# A helical minibinder against a DUF4309 protein

The target was a DUF4309 domain-containing protein from Flavobacteriaceae, and the sequence used may represent one domain of it.

Target sequence: MKKSNFIIPMLFFFAISCKAQNNSISKNQATINDHIVFKASSNFLIENFGQPESIESYFFETEDSSGEIYHYLGASFYLLDDKIDSFEIDSNLYNFTSNSISVGDSIDSIQNIYPFSYSNRENGEIIITFTDADYFISIHYDANDFIHKINLNVY

Starting binder, 65 residues: MPTNKERFKAAQAIARDPNASREDLEAALRELEALFDDIMNDDDTGGISAESVAKLMEYVEYKLQ

In silico complex, binder last:
């Protein structure tokens, strides 16, 4: 049985009643170093991030399809049909969103930007859903509340 | 009779349907719970990991809030 901040269902309903915005991100806000990466092509990746250190074949389990992983120092981009379908950032070399969320930051910064997602955090993970796609951002944090990984994932 | 992957994809289609009814979403959640248990209690995943199933369950729960 997991104790959560969900005495907060009352607060959650109250926030919804007050037109509190869901803590959501749009495709246009999904930027890495100010470049919109959602469904960006391999050419876009190379133009803006340079040559990958390696390219690896990958099977997308939830999509039943094959694609590739473009491996960069501190980040990996998963491409399906030559478009970024997901990514993983595990270094402070990259800023996520215009709000400059980075590996190594305290999750206190997420509280100010995505307060609903922050309050629902559990198991070392903050989930931010998209307003306009069946995707989510996972922000993984350690026992000291510092971010160590940021993922884009499909549902 | 349906494979674990087929069970996952059926629930995924419901979760991704913006017009899915609450009843459909609740049924999908129950199916995903059963699928998760089957994967955790059986040997092979049948092409879909417990992690993938758990994430889809979280999404369905989010839509039901």
């Amino acid at each position: 049985m997991k104790k959560s901040n969900f005495i907060i269902p009352m607060l959650f309903f109250f926030a919804i009643s007050c037109k509190a915005q869901n803590n959501s991100i749009s495709k246009n806000q999904a930027t890495i170093n100010d470049h919109i990466v959602f469904k960006a092509s391999s050419n876009f990746l190379i133009e803006n991030f340079g040559q990958p250190e390696s390219i690896e074949s990958y099977f997308f389990e939830t999509e039943d399809s094959s694609g590739e992983i473009y491996h960069y120092l501190g980040a990996s981009f998963y491409l399906l049909d030559d478009k970024i379908d997901s990514f993983e950032i595990d270094s402070n070399l990259y800023n996520f969103t215009s709000n400059s969320i980075s590996v190594g930051d305290s999750i206190d910064s997420i509280q100010n930007i995505y307060p609903f997602s922050y309050s629902n955090r559990e198991n070392g993970e903050i989930i931010i859903t998209f307003t306009d796609a069946d995707y989510f951002i996972s922000i993984h944090y350690d026992a000291n509340d510092f971010i160590h990984k940021i993922n884009l994932n499909v549902y | 009779m349906p494979t674990n992957k087929e069970r996952f994809k059926a629930a995924q289609a419901i979760a991704r349907d913006p017009n899915a009814s609450r009843e459909d979403l609740e049924a999908a959640l129950r199916e995903l719970e059963a699928l998760f248990d089957d994967i955790m209690n059986d040997d092979d995943t049948g092409g879909i990991s417990a992690e993938s199933v758990a994430k889809l369950m979280e999404y369905v729960e989010y839509k039901l809030q």

The site combined strands with their neighboring loops. It presented acidic target residues, including E61, D64, E125 and D134, alongside the aromatic F136 and the C-terminal Y155. The binder met this surface with helices 1 and 3 and the loop preceding helix 3.

All structures and binding outcomes described here came from computation, and none was measured. Each mutant was compared with its parent, the best design up to that point.

## 1. S52N

S52N, in helix 3, left computed binding about the same. Asparagine kept serine's hydrogen bond to target E61 and also touched target T62, while binder Y62 lost its hydrogen bond to target T129. Either small polar side chain seemed to serve, and the parent was retained.

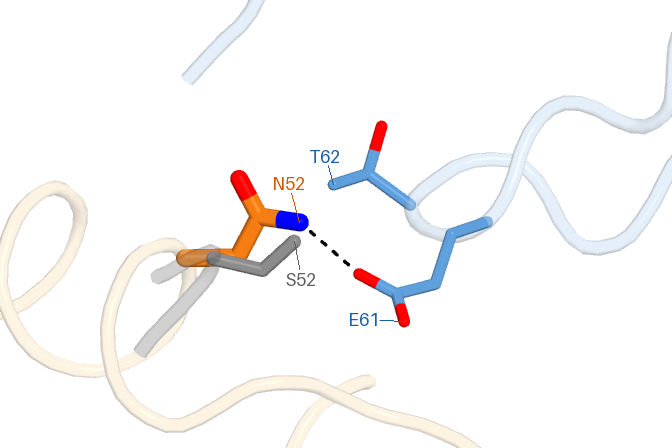
Binder S52N is shown with target E61 and T62, with the old side chain gray, the new one orange and target residues blue. Throughout, dashed lines are the polar contacts of just the one model drawn; some don't hold up in repeat predictions, and the text doesn't count them.

## 2. R16E

The predicted effect of R16E, in helix 1, was negative. Arginine had formed a salt bridge with target E63, rested against target D134 and hydrogen-bonded to the backbone of target Y155. The mutant could not be placed reliably, plausibly because it brought a negative charge into acidic surroundings.

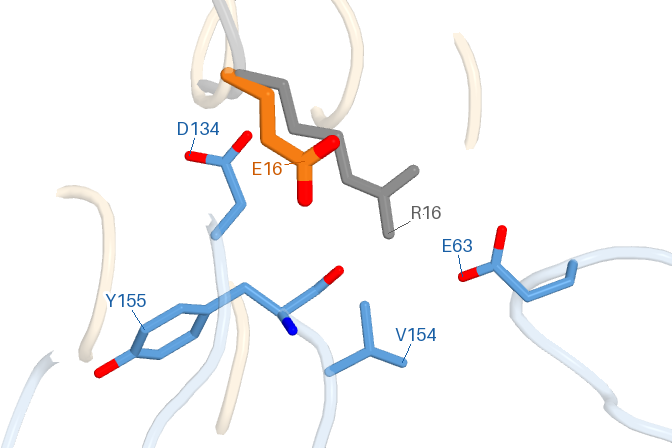
R16E is overlaid on the parent's pose beside target E63, D134, V154 and Y155.

## 3. E23A

With E23A, computed binding held steady. Neither side chain at this helix 2 position made lasting contact with the target, and the mutation was not kept.

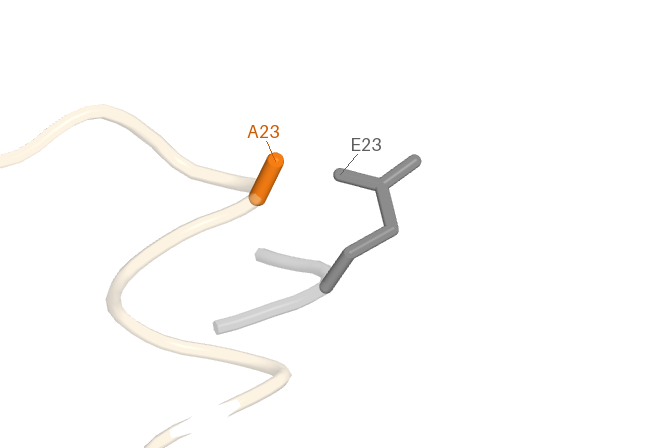
E23A is shown with no target residue near enough to draw.

## 4. Y59E

Y59E, in helix 3, gave a poorer predicted binder. Tyrosine had hydrogen-bonded to target D134 and lain against both it and target Y155. No dependable binding mode emerged for glutamate, which probably gave up nonpolar contact while setting one carboxylate near another.

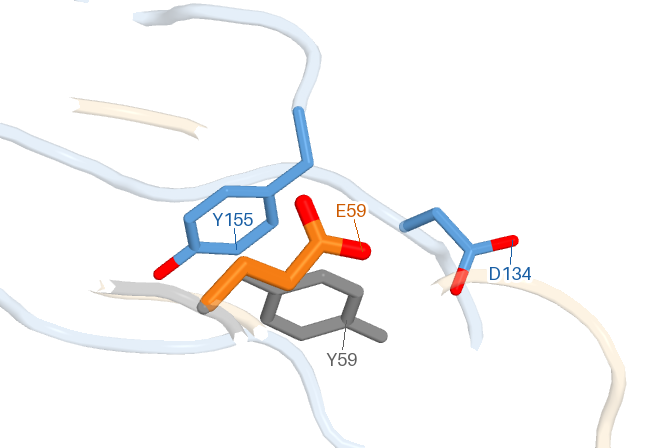
Y59E is overlaid on the parent's pose beside target D134 and Y155.

## 5. R16Q

R16Q underperformed in silico, and the mutant's position on the target was uncertain. Glutamine can donate hydrogen bonds, but it is shorter than arginine and cannot form the salt bridge with target E63. Avoiding a negative charge was evidently not enough here.

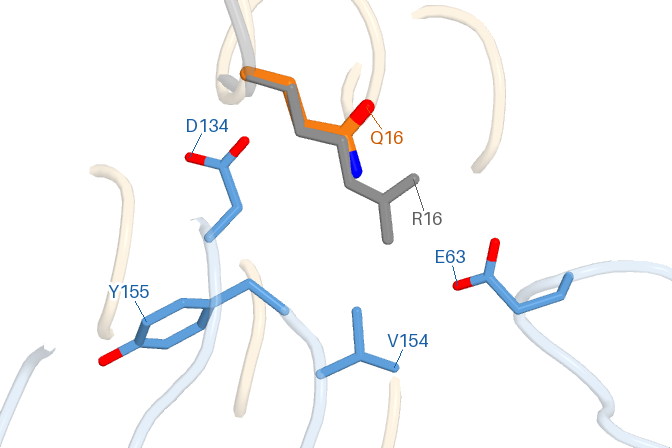
R16Q is overlaid on the parent's pose beside target E63, D134, V154 and Y155.

## 6. Q65N

The predicted effect of Q65N was neutral. At the binder's C-terminus, neither the longer nor the shorter amide engaged the target consistently, and glutamine stayed.

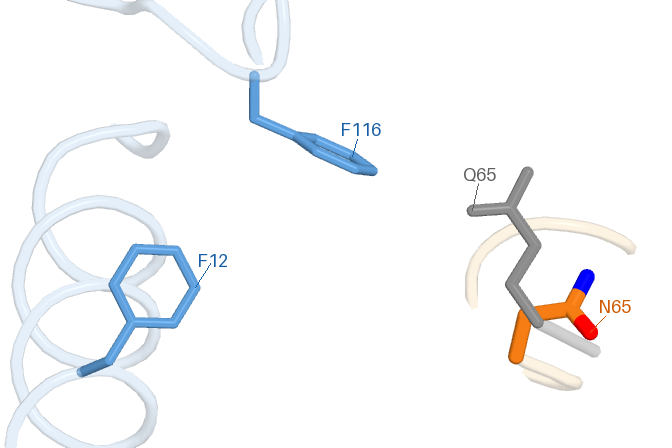
Q65N is shown with target F12 and F116.

## 7. Y59P

Computed binding went down with Y59P. No convincing complex was obtained. Proline removed the ring that had met target D134 and Y155, and because it lacks a backbone NH, it may also have distorted helix 3.

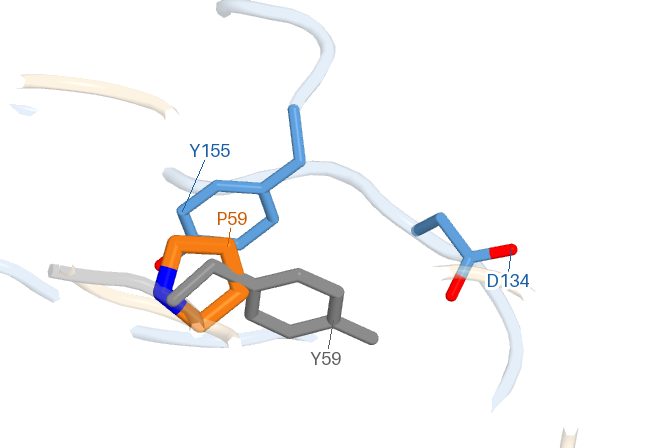
Y59P is overlaid on the parent's pose beside target D134 and Y155.

## 8. E58S

E58S, in helix 3, produced a better predicted binder. Glutamate had sat close to the similarly charged target E125, whereas serine only grazed target E125 and I127. Relief of repulsion was the likely benefit, apparently outweighing the loss of contact between binder K55 and target F136. This mutant became the parent.

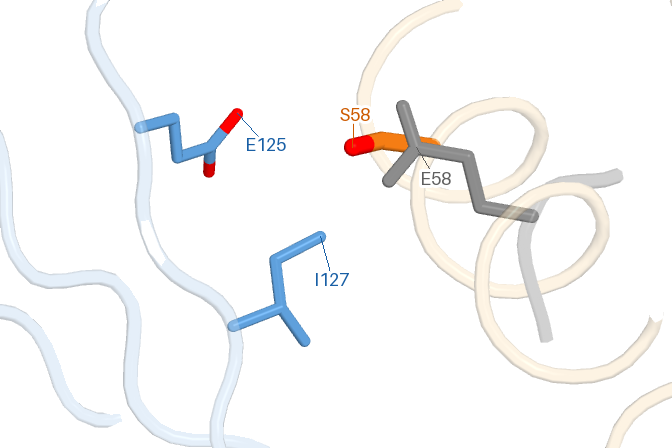
E58S is shown with target E125 and I127.

## 9. Y62F

Computed binding went up sharply with Y62F, near the end of helix 3. In the parent, tyrosine hydrogen-bonded to target N23 and lay against target I127 and T129. Phenylalanine kept the latter contacts and also nestled against target N23, F116, S117 and N120. Removing the hydroxyl, which is costly to strip of water, may have let the ring settle more fully into this partly nonpolar patch.

Helix 1 adjusted too: binder A15 came against target Y155, and binder R16 switched its salt bridge from target E63 to D134. The new parent carried E58S and Y62F.

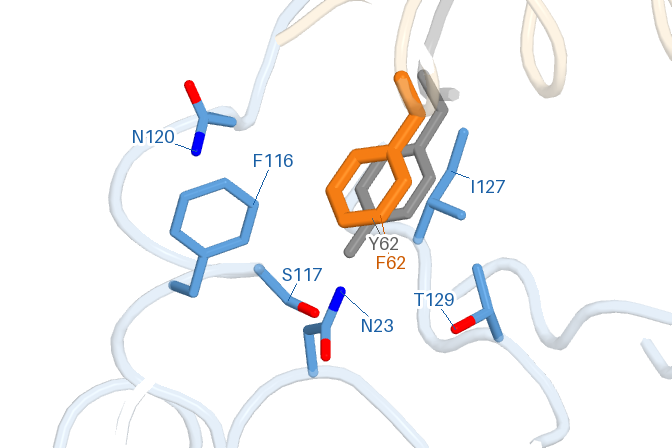
Y62F is shown with target N23, F116, S117, N120, I127 and T129.

## 10. Q65G

Q65G underperformed by a wide margin in silico. In this parent, the terminal glutamine rested on target N120, which glycine scarcely reached. Binder A15 also lost contact with target Y155. The missing side chain and a more flexible chain end may both have loosened the fit.

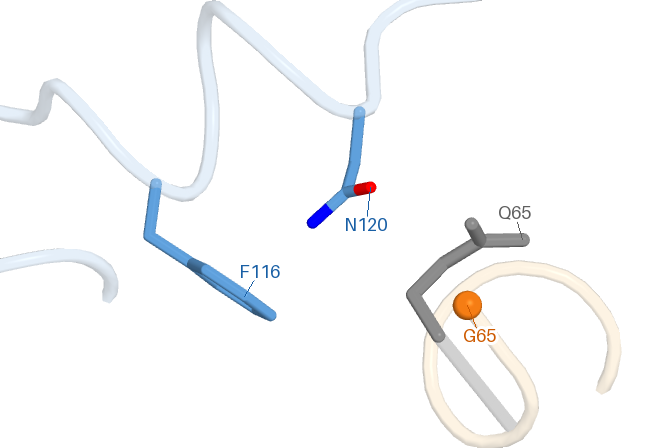
Q65G is shown with target F116 and N120.

## 11. R16T

R16T made a much poorer predicted binder, with no well-defined placement. Arginine had paired with target D134, lain along that residue and target Y155, and hydrogen-bonded to the latter's backbone. Like glutamate and glutamine, threonine lacked the reach and positive charge that this position appeared to need.

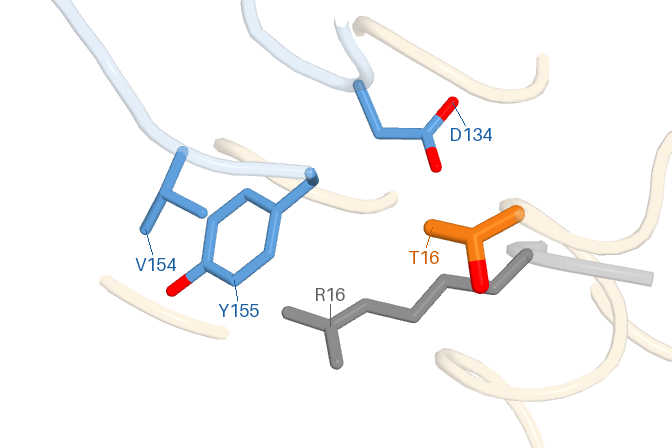
R16T is shown with target D134, V154 and Y155.

## 12. S52N

On the current parent, S52N again had little predicted effect. Asparagine preserved the hydrogen bond to target E61, this time without an added contact to target T62. Serine was retained.

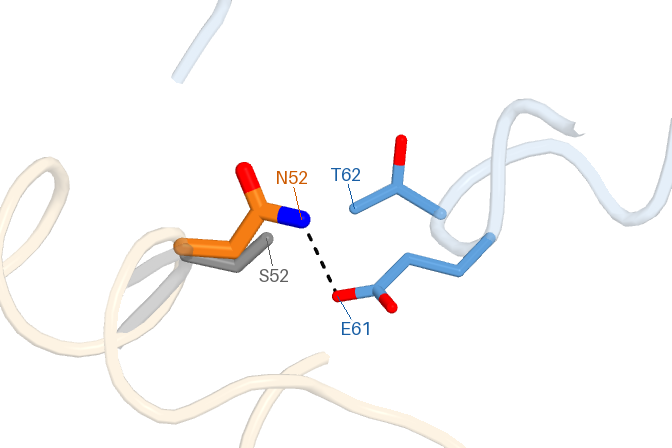
S52N is shown with target E61 and T62.

## 13. E51D

E51D performed on a par with the parent in silico. It shortened an acidic helix 3 side chain that had no persistent target partner before or after, and it was not adopted.

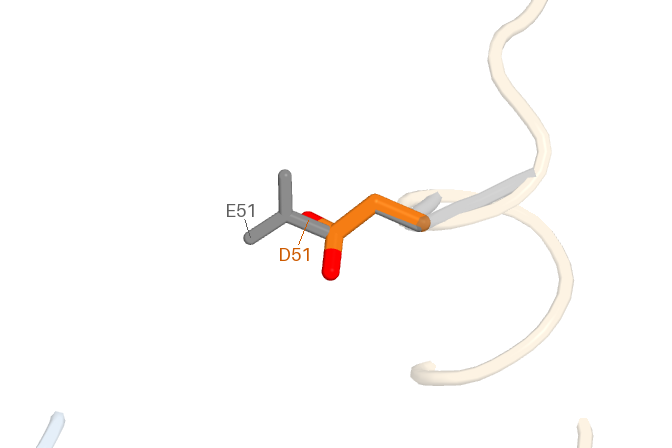
E51D is shown with no target residue near enough to draw.

## 14. Y59V

Computed binding was essentially unchanged by Y59V. In this parent, tyrosine contacted target T129, F136 and Y155 and hydrogen-bonded to Y155. Valine kept the packing against target F136 and Y155, while binder K63 gained packing and a hydrogen bond with target Y155, perhaps compensating. An aromatic ring seemed dispensable in this background, although the parent was kept.

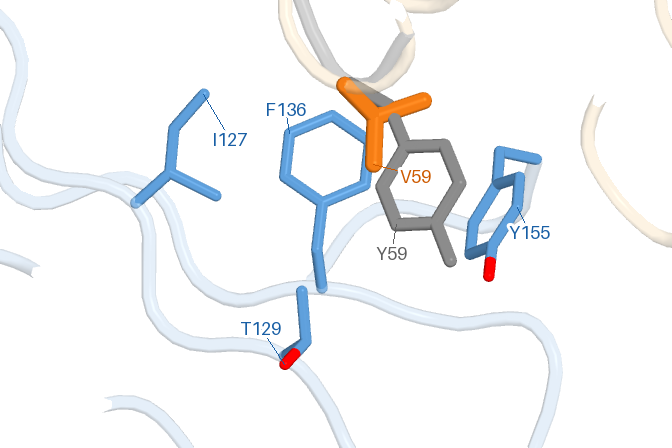
Y59V is shown with target I127, T129, F136 and Y155.

## 15. K5Q

The predicted effect of K5Q, early in helix 1, was negative. Glutamine preserved lysine's hydrogen bond to the backbone of target E61 but lost the salt bridge with target D64. That pointed to the charge as the useful feature.

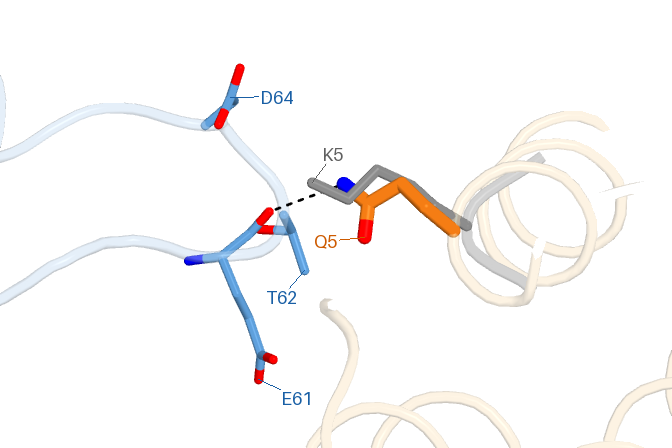
K5Q is shown with target E61, T62 and D64.

## 16. A15D

With A15D, in helix 1, computed binding went down steeply. Alanine's methyl group had fitted against target Y155, and the mutant found no reliable docking arrangement. Aspartate was probably too large and too polar for this close contact with the target's terminal residue.

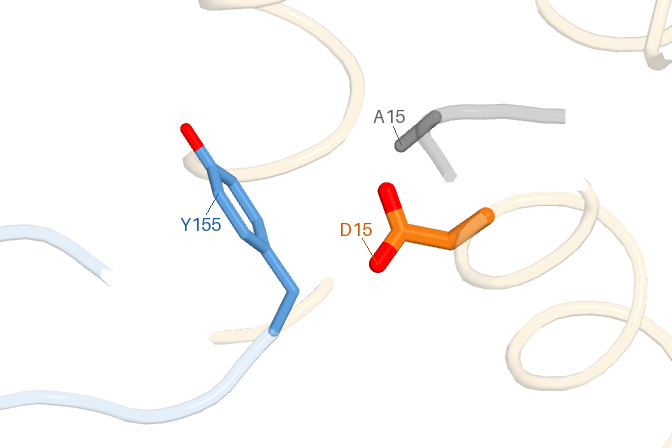
A15D is shown with target Y155.

## 17. K9R

K9R, in helix 1, was neither a better nor a poorer predicted binder. Arginine maintained the hydrogen bond to the backbone of target T62 and added a salt bridge with target D64. The extra pairing may have added little because binder K5 already engaged that aspartate. Lysine stayed.

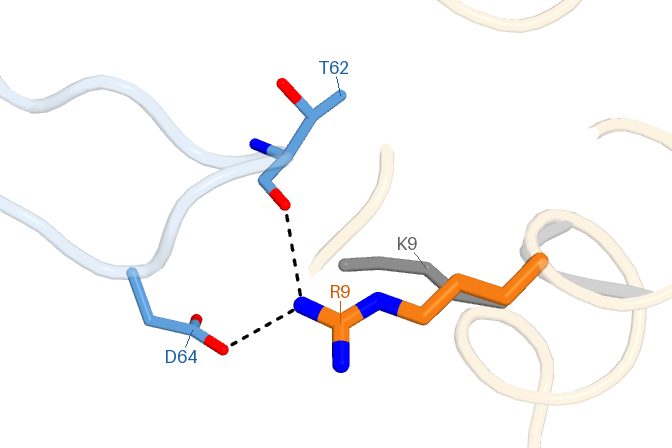
K9R is shown with target T62 and D64.

## 18. Y59F

Y59F roughly matched the parent in silico and was not carried forward. Phenylalanine retained the packing against target T129, F136 and Y155 but lost the hydrogen bond to Y155. Together with valine, and with glutamate and proline on the earlier parent, it suggested that nonpolar contact from an intact helix mattered more than the hydroxyl.

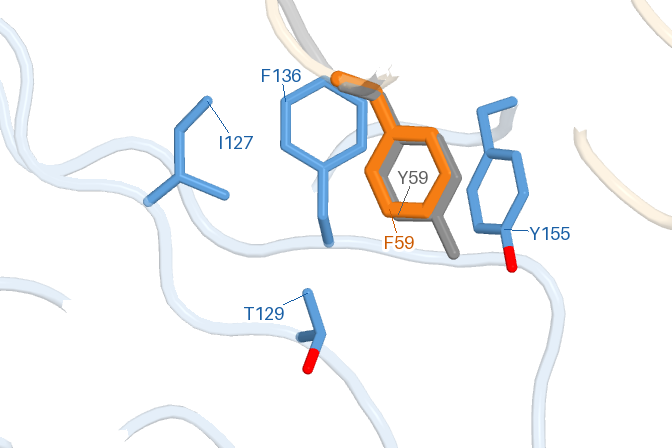
Y59F is shown with target I127, T129, F136 and Y155.

## 19. S49A

The predicted effect of S49A, in the loop before helix 3, was strongly negative. Serine had held target E61 through both its backbone and its side chain, and the mutant's binding mode was unresolved. Losing the hydroxyl probably weakened that grip, and may also have unsettled the start of the helix.

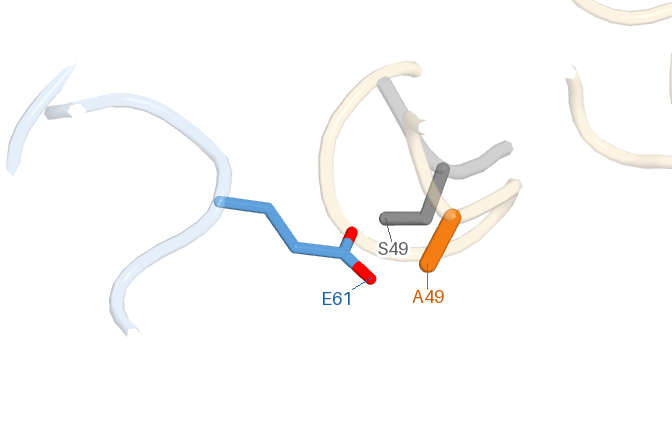
S49A is shown with target E61.

## What the target wants from a binder

The best design carried E58S and Y62F. It was a far better predicted binder than the starting design, and its interface was modelled with confidence.

Final sequence: MPTNKERFKAAQAIARDPNASREDLEAALRELEALFDDIMNDDDTGGISAESVAKLMSYVEFKLQ

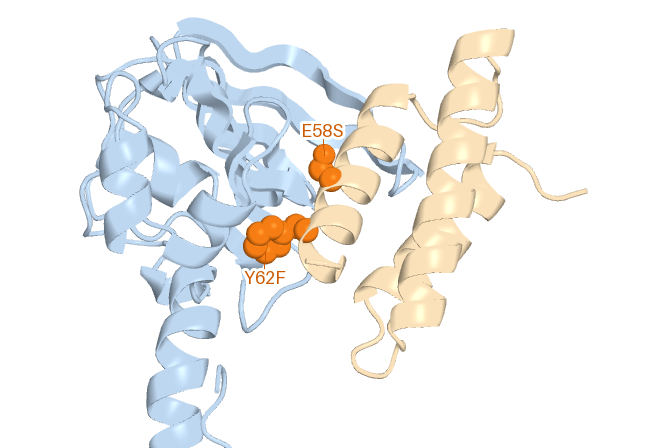
The final complex is shown with the target pale blue, the binder pale orange and the side chains that differ from the start as orange spheres.

The predictions favored positive charges on binder helix 1, with K5 facing target D64 and the long R16 reaching target D134 and the backbone of target Y155. Target E61 was held by hydrogen bonds from binder S49, where the hydroxyl appeared important, and from position 52, where serine or asparagine served.

Around target Y155, the models favored a small nonpolar residue at binder position 15 and a hydrophobic side chain at 59, where tyrosine, phenylalanine and valine were comparable. Phenylalanine was strongly preferred to tyrosine at binder position 62, against the patch that includes target F116 and I127. Nearby, binder Q65 rested on target N120, and the neutral S58 hydrogen-bonded to target E125 in the final model. Binder F8, Q12, I48, K55 and L56 also lined the interface but were not varied.

The predictions argued against acidic side chains at binder positions 15, 16, 58 and 59, neutral replacements for K5 or R16, alanine at 49, proline at 59 and glycine at 65. The mutations tried away from the interface, at binder positions 23 and 51, made little computed difference.